# Swapping side chains on a minibinder for Csl4

An isoleucine in a loop near the N terminus of the target offered a binder two things at once: a greasy side chain to lean on and an accessible backbone for hydrogen bonding. The target was Csl4, an exosome complex component from Thermofilum, and its partner was a 63-residue minibinder. Every effect on binding described here, like every structure, was computed rather than measured.

Target sequence: METPDKKQIVIPGEEIATIEEYSPGKNVFQDTGDGLIKSKKVGRLRLDVKTHVAEVESMKTHKNVLTKNEVVYAVVERFEDPIAVLRIIYSESKKTPIVPSVTGILHVANASNSRVRYLSDVFGYGDIVRAYVVEEGGPPFYLSTRGRQFGVIVAKCPKCMSSMRKRGIVLYCPQCGYKTKNKKISLYYLLK

Starting binder: MLTEKQQIIEILLKAQLIFMLQRIEKIFIKKYKKGKNSKEFKKIKKKYKKKNKKEMKEFLKEI

Structure prediction before any mutation:
Amino acid sequence: METPDKKQIVIPGEEIATIEEYSPGKNVFQDTGDGLIKSKKVGRLRLDVKTHVAEVESMKTHKNVLTKNEVVYAVVERFEDPIAVLRIIYSESKKTPIVPSVTGILHVANASNSRVRYLSDVFGYGDIVRAYVVEEGGPPFYLSTRGRQFGVIVAKCPKCMSSMRKRGIVLYCPQCGYKTKNKKISLYYLLK
Amino acid sequence: MLTEKQQIIEILLKAQLIFMLQRIEKIFIKKYKKGKNSKEFKKIKKKYKKKNKKEMKEFLKEI
């Protein structure tokens, strides 16, 4: 049987299969709450139709020790003024996922070269943010998005969850027309 | 085989989806006192997963 499929990269917590169809193999676990098999690791999904085993071929990952000025990608998890709590998931400097993910702290003073009153004005829940580490010695690691290359690189529309596109200083949703001008947008924003 | 940039983007977008679904689940449990196995939440989750899969394919084609 040759069914060439795209090698799917999966990440920790991602739903892979049902326990009804597959047994958990390497680097996966059964979530007793919903009967789903989920990944433990970042890696390539392997579903063996002969043995009915679901497993993940783990990618090389790095220890959770980040250094000063290291560039990372993180997800905005929540706001607790005067900080935002971010989930660091990838190190651009090391070119590797960070597994398990680690807590990052973004203080409002480190958000932009311009004055920012509230972090929730310039970042949203679930935004993917490019940031750098201000000082070592975490977790938690203290982050900064000061500078044009740092800030939001992908945002979802809060109304319809479509990925927003950048036009100048505006992020807009092509699906529903939602617009926002307030975000701290990275020069490297992915959708234009 | 995905390029290094494409692999990074796939990881980031999947992490974003998982976070957003977890956030929606927490809101659902808190406001409606229904678990993640409820018919209503499963419908919402399936909708967002399908949308994310389509967007991921288009996203990777652009880069």

The binder's first helix ran past that isoleucine, target Ile9, and across strands bearing Tyr73, Val75, Ile89 and Ile128. Its second helix met the target loop from Lys156 to Ser163, along with Leu190 and Leu191. Each mutant was made from and compared with the reference, the best design up to that point. Swaps always name binder residues.

1. Gln7Lys replaced a first-helix glutamine that rested against target Ile9. Predicted affinity stayed about level, and the swap was not kept. The lysine sat near the like charge of target Arg44, while binder Lys53 reached target Glu2, so a small penalty and a small gain may have cancelled.

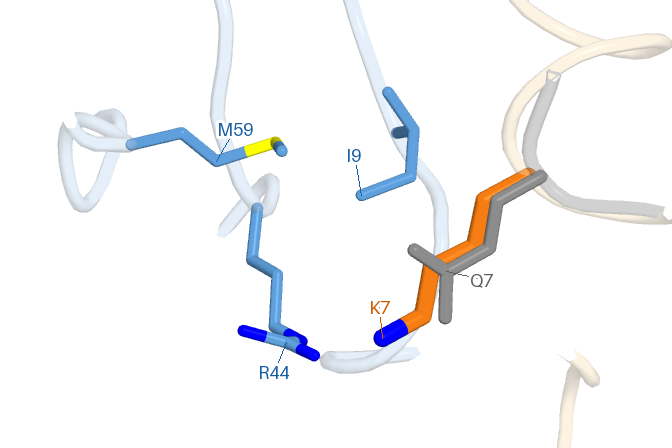
Gln7Lys beside target Ile9, Arg44 and Met59, with the old side chain gray, the new one orange and target residues blue. Here and below, any dashes link polar atoms that lie close in one sampled model; only those that persist from model to model count as bonds in the text.

2. Ile24Leu altered a first-helix residue with no lasting hold on the target. It was predicted to boost binding, and this mutant became the reference. The leucine made no consistent contact either, so the contacts did not explain the gain. Leucine's greater preference for helices may have helped.

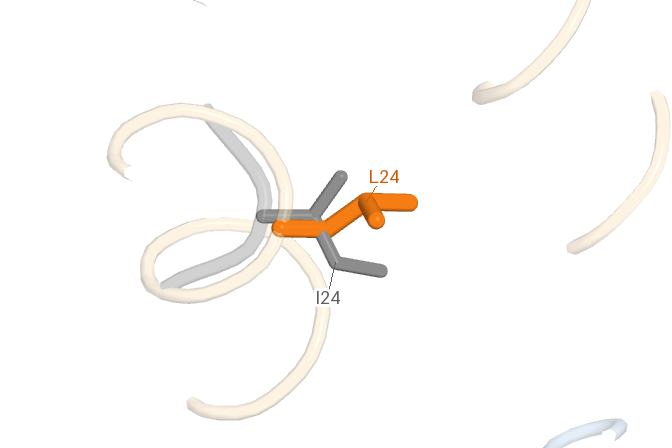
Ile24Leu, with no target residue near enough to draw.

3. Glu10Asp + Tyr48Leu + Glu55Phe involved both helices. Glu10 had touched target Ile9, Tyr48 had touched target Met161, and Glu55 had formed a salt bridge to target Lys156 and hydrogen bonds to Ser163. Computed binding went down. Asp10 only grazed target Ile9, Leu48 still met Met161, and Phe55 lay against target Ser163, Leu190 and Leu191. Losing the polar bonds of Glu55 was a plausible cause, though no swap was isolated.

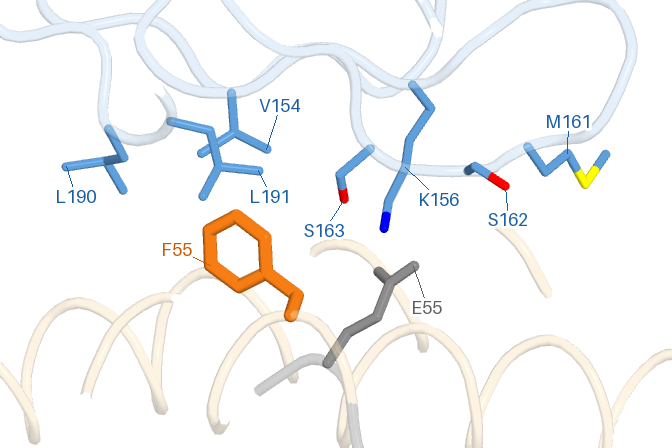
Glu55Phe among target Lys156, Ser162, Ser163, Leu190 and Leu191.

4. Lys36Thr changed a residue in the binder's loop that had no regular partner on the target. Predicted affinity hardly moved, so the reference stood. Threonine found no partner either, and a salt bridge appearing between binder Lys53 and target Glu2 brought no evident benefit.

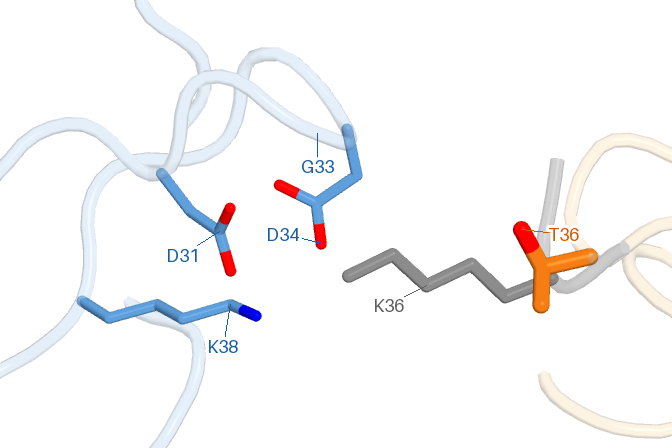
Lys36Thr near target Asp31, Gly33, Asp34 and Lys38.

5. Leu12Ile reshaped a first-helix side chain nestled among target Tyr73, Ile89 and Ile128. Computed binding was essentially unchanged, and leucine stayed. The isoleucine lost target Ile89, which binder Ala15 picked up. Elsewhere, packing gained at target Lys156 and Met161 may have offset losses at Val42, Met59 and Val154.

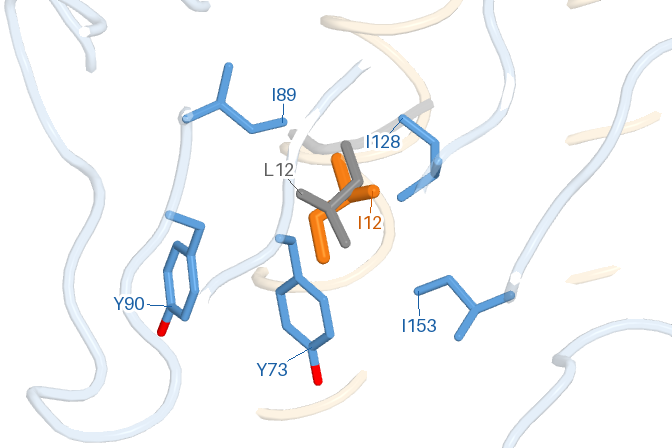
Leu12Ile with target Tyr73, Ile89, Tyr90, Ile128 and Ile153.

6. Glu4Leu + Glu10Lys + Glu55Ile removed glutamates that had respectively brushed target Lys95, leaned on Ile9, and bonded to Lys156 and Ser163. Predicted affinity decreased sharply. The binder could no longer be placed reliably, leaving no new contacts to interpret. The loss of Glu55 or the sizeable shift toward positive charge could have been responsible.

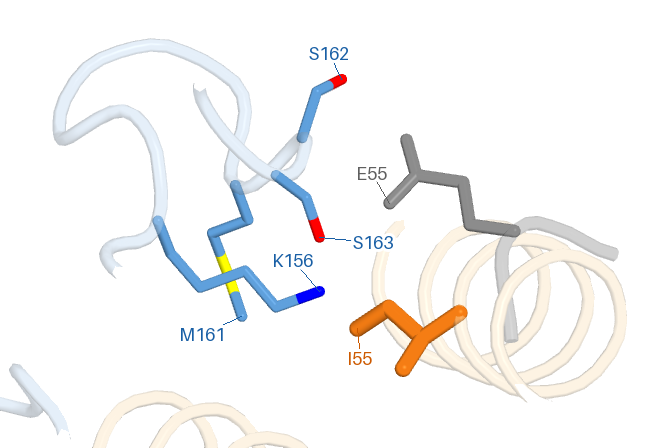
Glu55Ile, laid onto the earlier design's pose, with target Lys156, Met161, Ser162 and Ser163.

7. Lys14Met replaced a first-helix lysine that hydrogen-bonded to the backbone of target Ile9, lay along Ile9 and Ile11, and formed a salt bridge with Glu14. The swap was predicted to weaken binding. Methionine held no stable contact, and binder Ile11 slipped off target Val42. The site apparently needed lysine's charged tip, which a neutral chain of similar length could not supply.

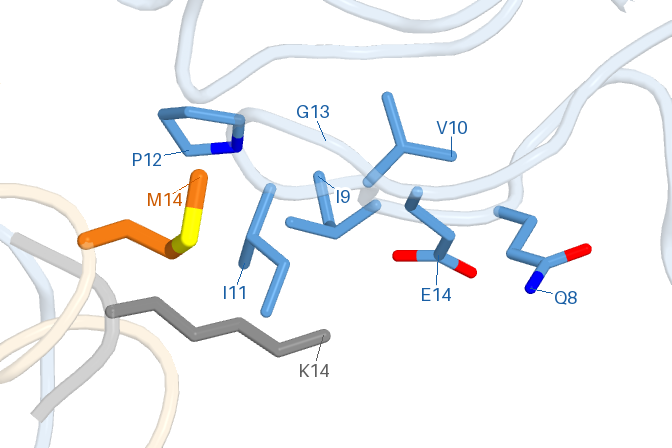
Lys14Met along the target stretch from Gln8 to Glu14.

8. Gln7Glu + Lys14Leu + Phe19Tyr fell entirely in the first helix. Gln7 had skimmed target Ile9, Arg44 and Met59, Lys14 had bonded to target Ile9 and Glu14, and Phe19 had covered target Val75, Glu77, Tyr125 and Gly126. Computed binding went down steeply, and no trustworthy arrangement of the complex emerged. Given mutant 7, losing Lys14 probably contributed, although the other swaps may have added to the damage.

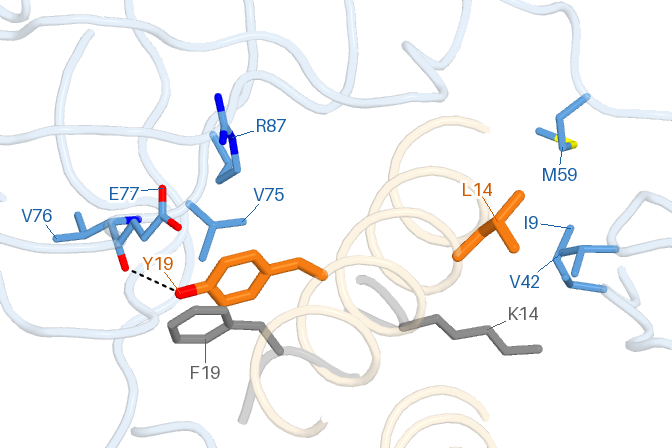
Phe19Tyr + Lys14Leu with target residues including Ile9, Val42, Val75 and Glu77.

9. Lys36Leu put a hydrophobic side chain in place of the unengaged loop lysine. The mutant was predicted to bind about as tightly as the reference and was set aside. Leu36 remained free of steady contacts, though binder Ala15 met target Ile89. As with threonine, the side chain here seemed to matter little.

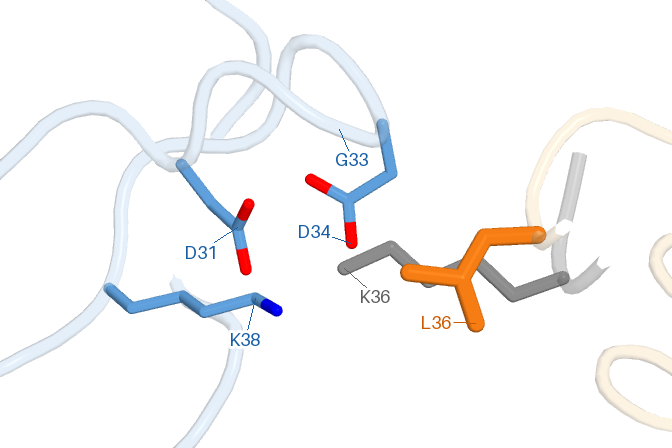
Lys36Leu near target Asp31, Gly33, Asp34 and Lys38.

10. Glu10Ser shortened the glutamate lying against target Ile9. Predicted affinity held steady, and the reference was retained. Serine scarcely reached that isoleucine, suggesting that neither the glutamate's charge nor its packing was essential.

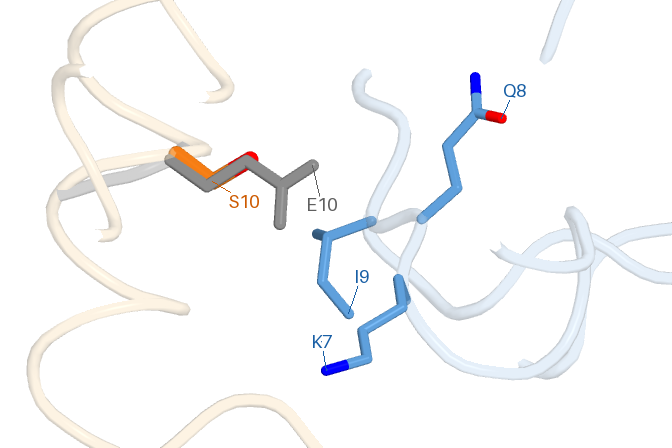
Glu10Ser beside target Lys7, Gln8 and Ile9.

11. Leu12Gln + Ile18Leu + Asn52Gln came next. Leu12 had occupied the patch around target Ile128, Ile18 had touched target Ile11 and Glu14, and Asn52 had just reached target Lys156. The combination was predicted to diminish binding, and the binder settled in a different pose. Gln12 touched target Ile89 and hydrogen-bonded to the backbone of Ile98, Leu18 lost its hold, and Gln52 hydrogen-bonded to target Lys156. A polar amide may have suited the hydrophobic patch poorly, but it was not tested alone.

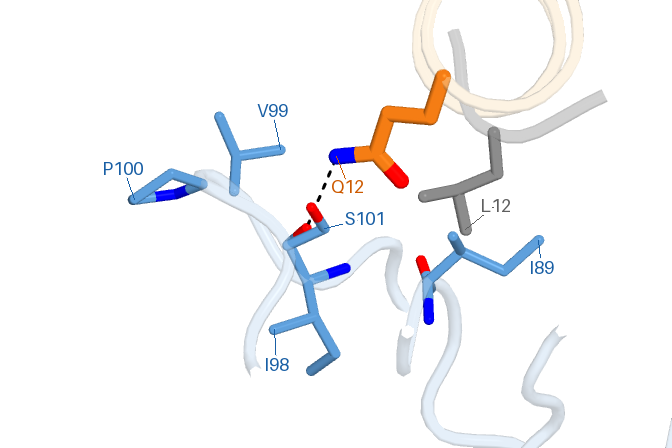
Leu12Gln, with the old binder laid onto the new pose, near target Ile89, Ile98 and Val99.

12. Arg23Leu + Glu55Asn + Glu62Lys replaced an arginine resting on target Tyr125 and the second-helix glutamates paired with target Lys156 and Arg165. This mutant was predicted to bind far more weakly. Leu23 made only glancing contact with target Tyr125, as did Asn55 with target Met161 and Ser162, while Lys62 faced the positive Arg165. Losing the salt bridges and introducing a repulsion likely accounted for much of the drop.

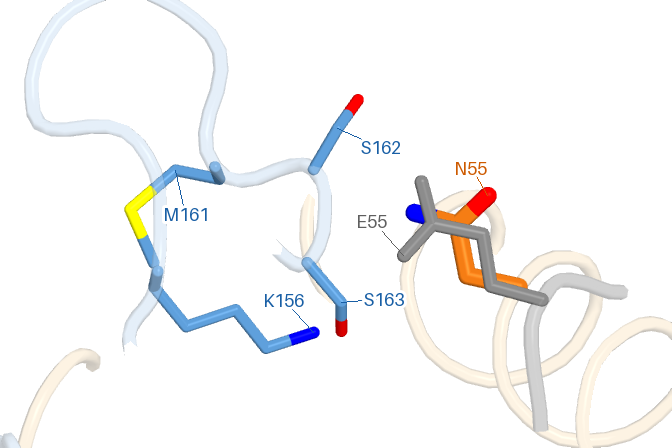
Glu55Asn with target Lys156, Met161, Ser162 and Ser163.

13. Ala15Leu enlarged a first-helix residue that lightly touched target Ile11, Val75 and Ile89. Predicted affinity decreased greatly. Leucine pressed on target Ile11 and Ile89, but binder Ile11 lost target Ile11 and Val42, and binder Leu12 lost target Ile128. The extra bulk seemed to act as a wedge, making its own contacts at its neighbours' expense.

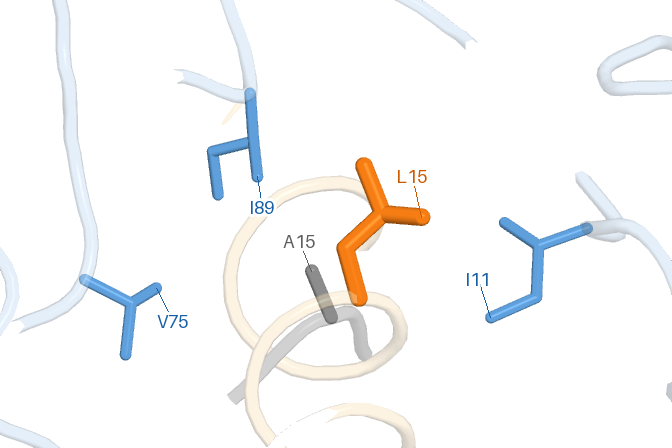
Ala15Leu among target Ile11, Val75 and Ile89.

14. Lys36Arg + Asn37Met + Lys51Phe changed the loop and second helix. Lys36 had no fixed partner, Asn37 had grazed target Gly33, and Lys51 had hydrogen-bonded to target Ser162 and the backbone of Cys160. Computed binding went down by a wide margin. With the binder's position left uncertain, contacts could not show which swap was responsible.

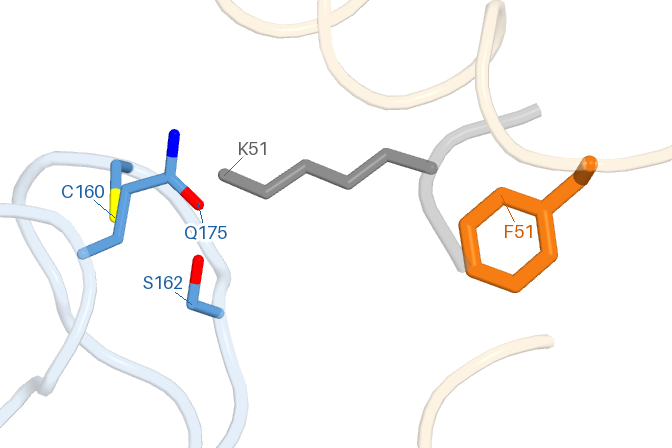
Lys51Phe, laid onto the earlier design's pose, with target Cys160, Ser162 and Gln175.

15. Leu12Ala + Lys49Ile + Lys51Leu trimmed the leucine on the hydrophobic strands and removed lysines that had paired with target Glu15 and bonded to target Cys160 and Ser162. Together the swaps were predicted to weaken binding. Ala12 kept only target Ile128, Ile49 hardly met target Glu15, and Leu51 had no lasting contact. Thinner packing and lost polar bonds probably outweighed small gains, such as a hydrogen bond from binder Lys14 to target Gln8.

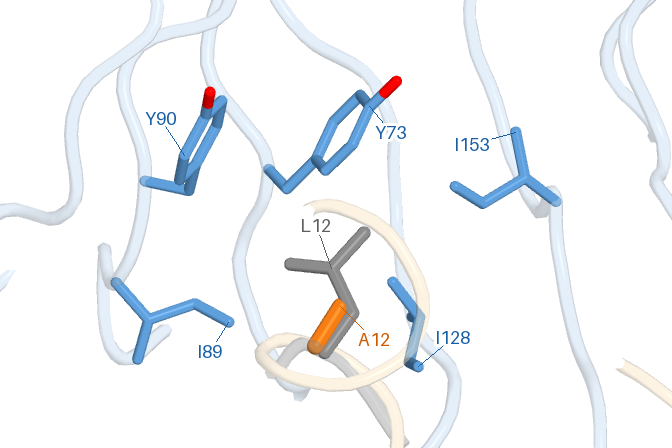
Leu12Ala with target Tyr73, Ile89, Tyr90, Ile128 and Ile153.

16. Glu10Leu + Ala15Leu + Lys36Arg altered the glutamate on target Ile9, the alanine facing target Ile11, Val75 and Ile89, and the free loop lysine. Predicted affinity decreased. Neither Leu10 nor Arg36 engaged the target steadily, while Leu15 met target Ile11, Ile89 and Val99. Neighbours shifted, gaining target Tyr90 and Arg87 but losing contacts with Ile11, Glu14 and Tyr125. Crowding at position 15 was again a likely cause, though the loss was milder than with that swap alone.

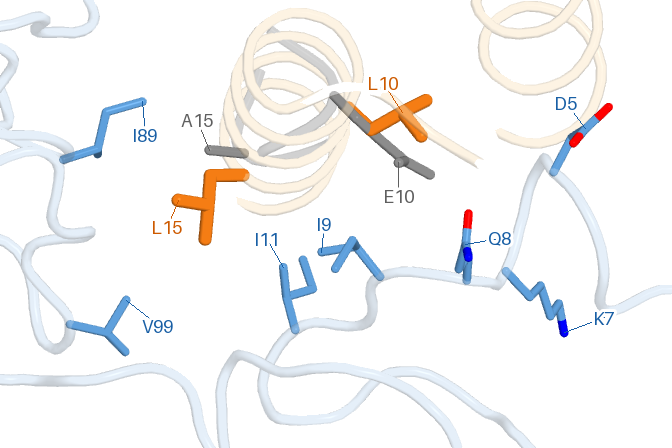
Ala15Leu + Glu10Leu with target residues including Ile9, Ile11, Ile89 and Val99.

17. Glu10Ile + Phe19Val + Lys51Phe replaced the glutamate on target Ile9, the ring spanning target Val75, Glu77, Tyr125 and Gly126, and the lysine bonded to target Cys160 and Ser162. Computed binding went up, making this mutant the reference. Ile10 lay against target Ile9, Val19 kept target Val75 and Glu77, and Phe51 rested on target Met161 and Ser162. Binder Gln16 and Met20 gained packing against target Gly126, while binder Leu13 and Ile18 lost target Val154 and Glu14, respectively. The smaller valine may have let the helix settle closer, but no single swap could be credited, and Lys51Phe had also appeared in the much poorer mutant 14.

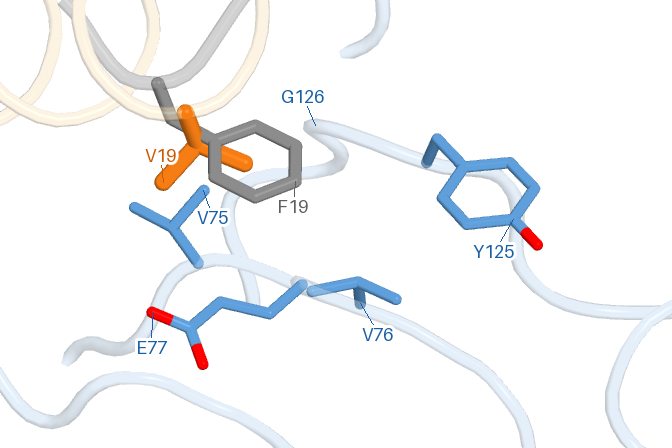
Phe19Val with target Val75, Val76, Glu77, Tyr125 and Gly126.

The best design overall combined Ile24Leu with Glu10Ile + Phe19Val + Lys51Phe. It was predicted to bind far more tightly than the starting binder, with a confidently modelled interface.

Final binder: MLTEKQQIIIILLKAQLIVMLQRLEKIFIKKYKKGKNSKEFKKIKKKYKKFNKKEMKEFLKEI

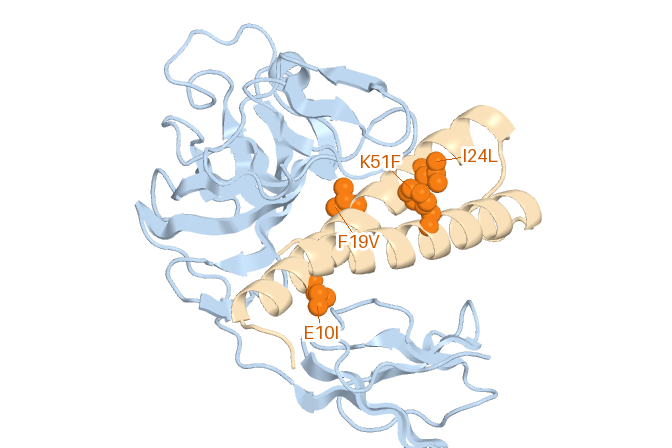
The final complex, with the target pale blue, the binder pale orange and side chains that differ from the start as orange spheres.

What the predictions favored for Csl4 was a closely fitted hydrophobic first helix. Binder Ile8, Ile11 and Leu12 covered the target surface from Ile9 and Val42 to Tyr73 and Ile128. Position 12 accepted leucine or isoleucine, whereas mutants carrying glutamine or alanine there fared worse. Position 15 did best as a small alanine, and position 14 as a lysine that could reach both target Glu14 and the backbone of Ile9.

On the second helix, the predictions favored keeping Glu55 by the target's Lys156 to Ser163 loop, Glu62 opposite target Arg165, and Lys49 by target Glu15, although these were only changed in combinations. Binder Phe59, never varied, covered target Leu190 and Leu191. Leu24 helped on its own, Ile10, Val19 and Phe51 helped as a set, and loop position 36 tolerated threonine or leucine. The changes to avoid were added bulk at position 15, loss of the charged tip at position 14 and, less certainly, removal or reversal of the negative charges at positions 55 and 62.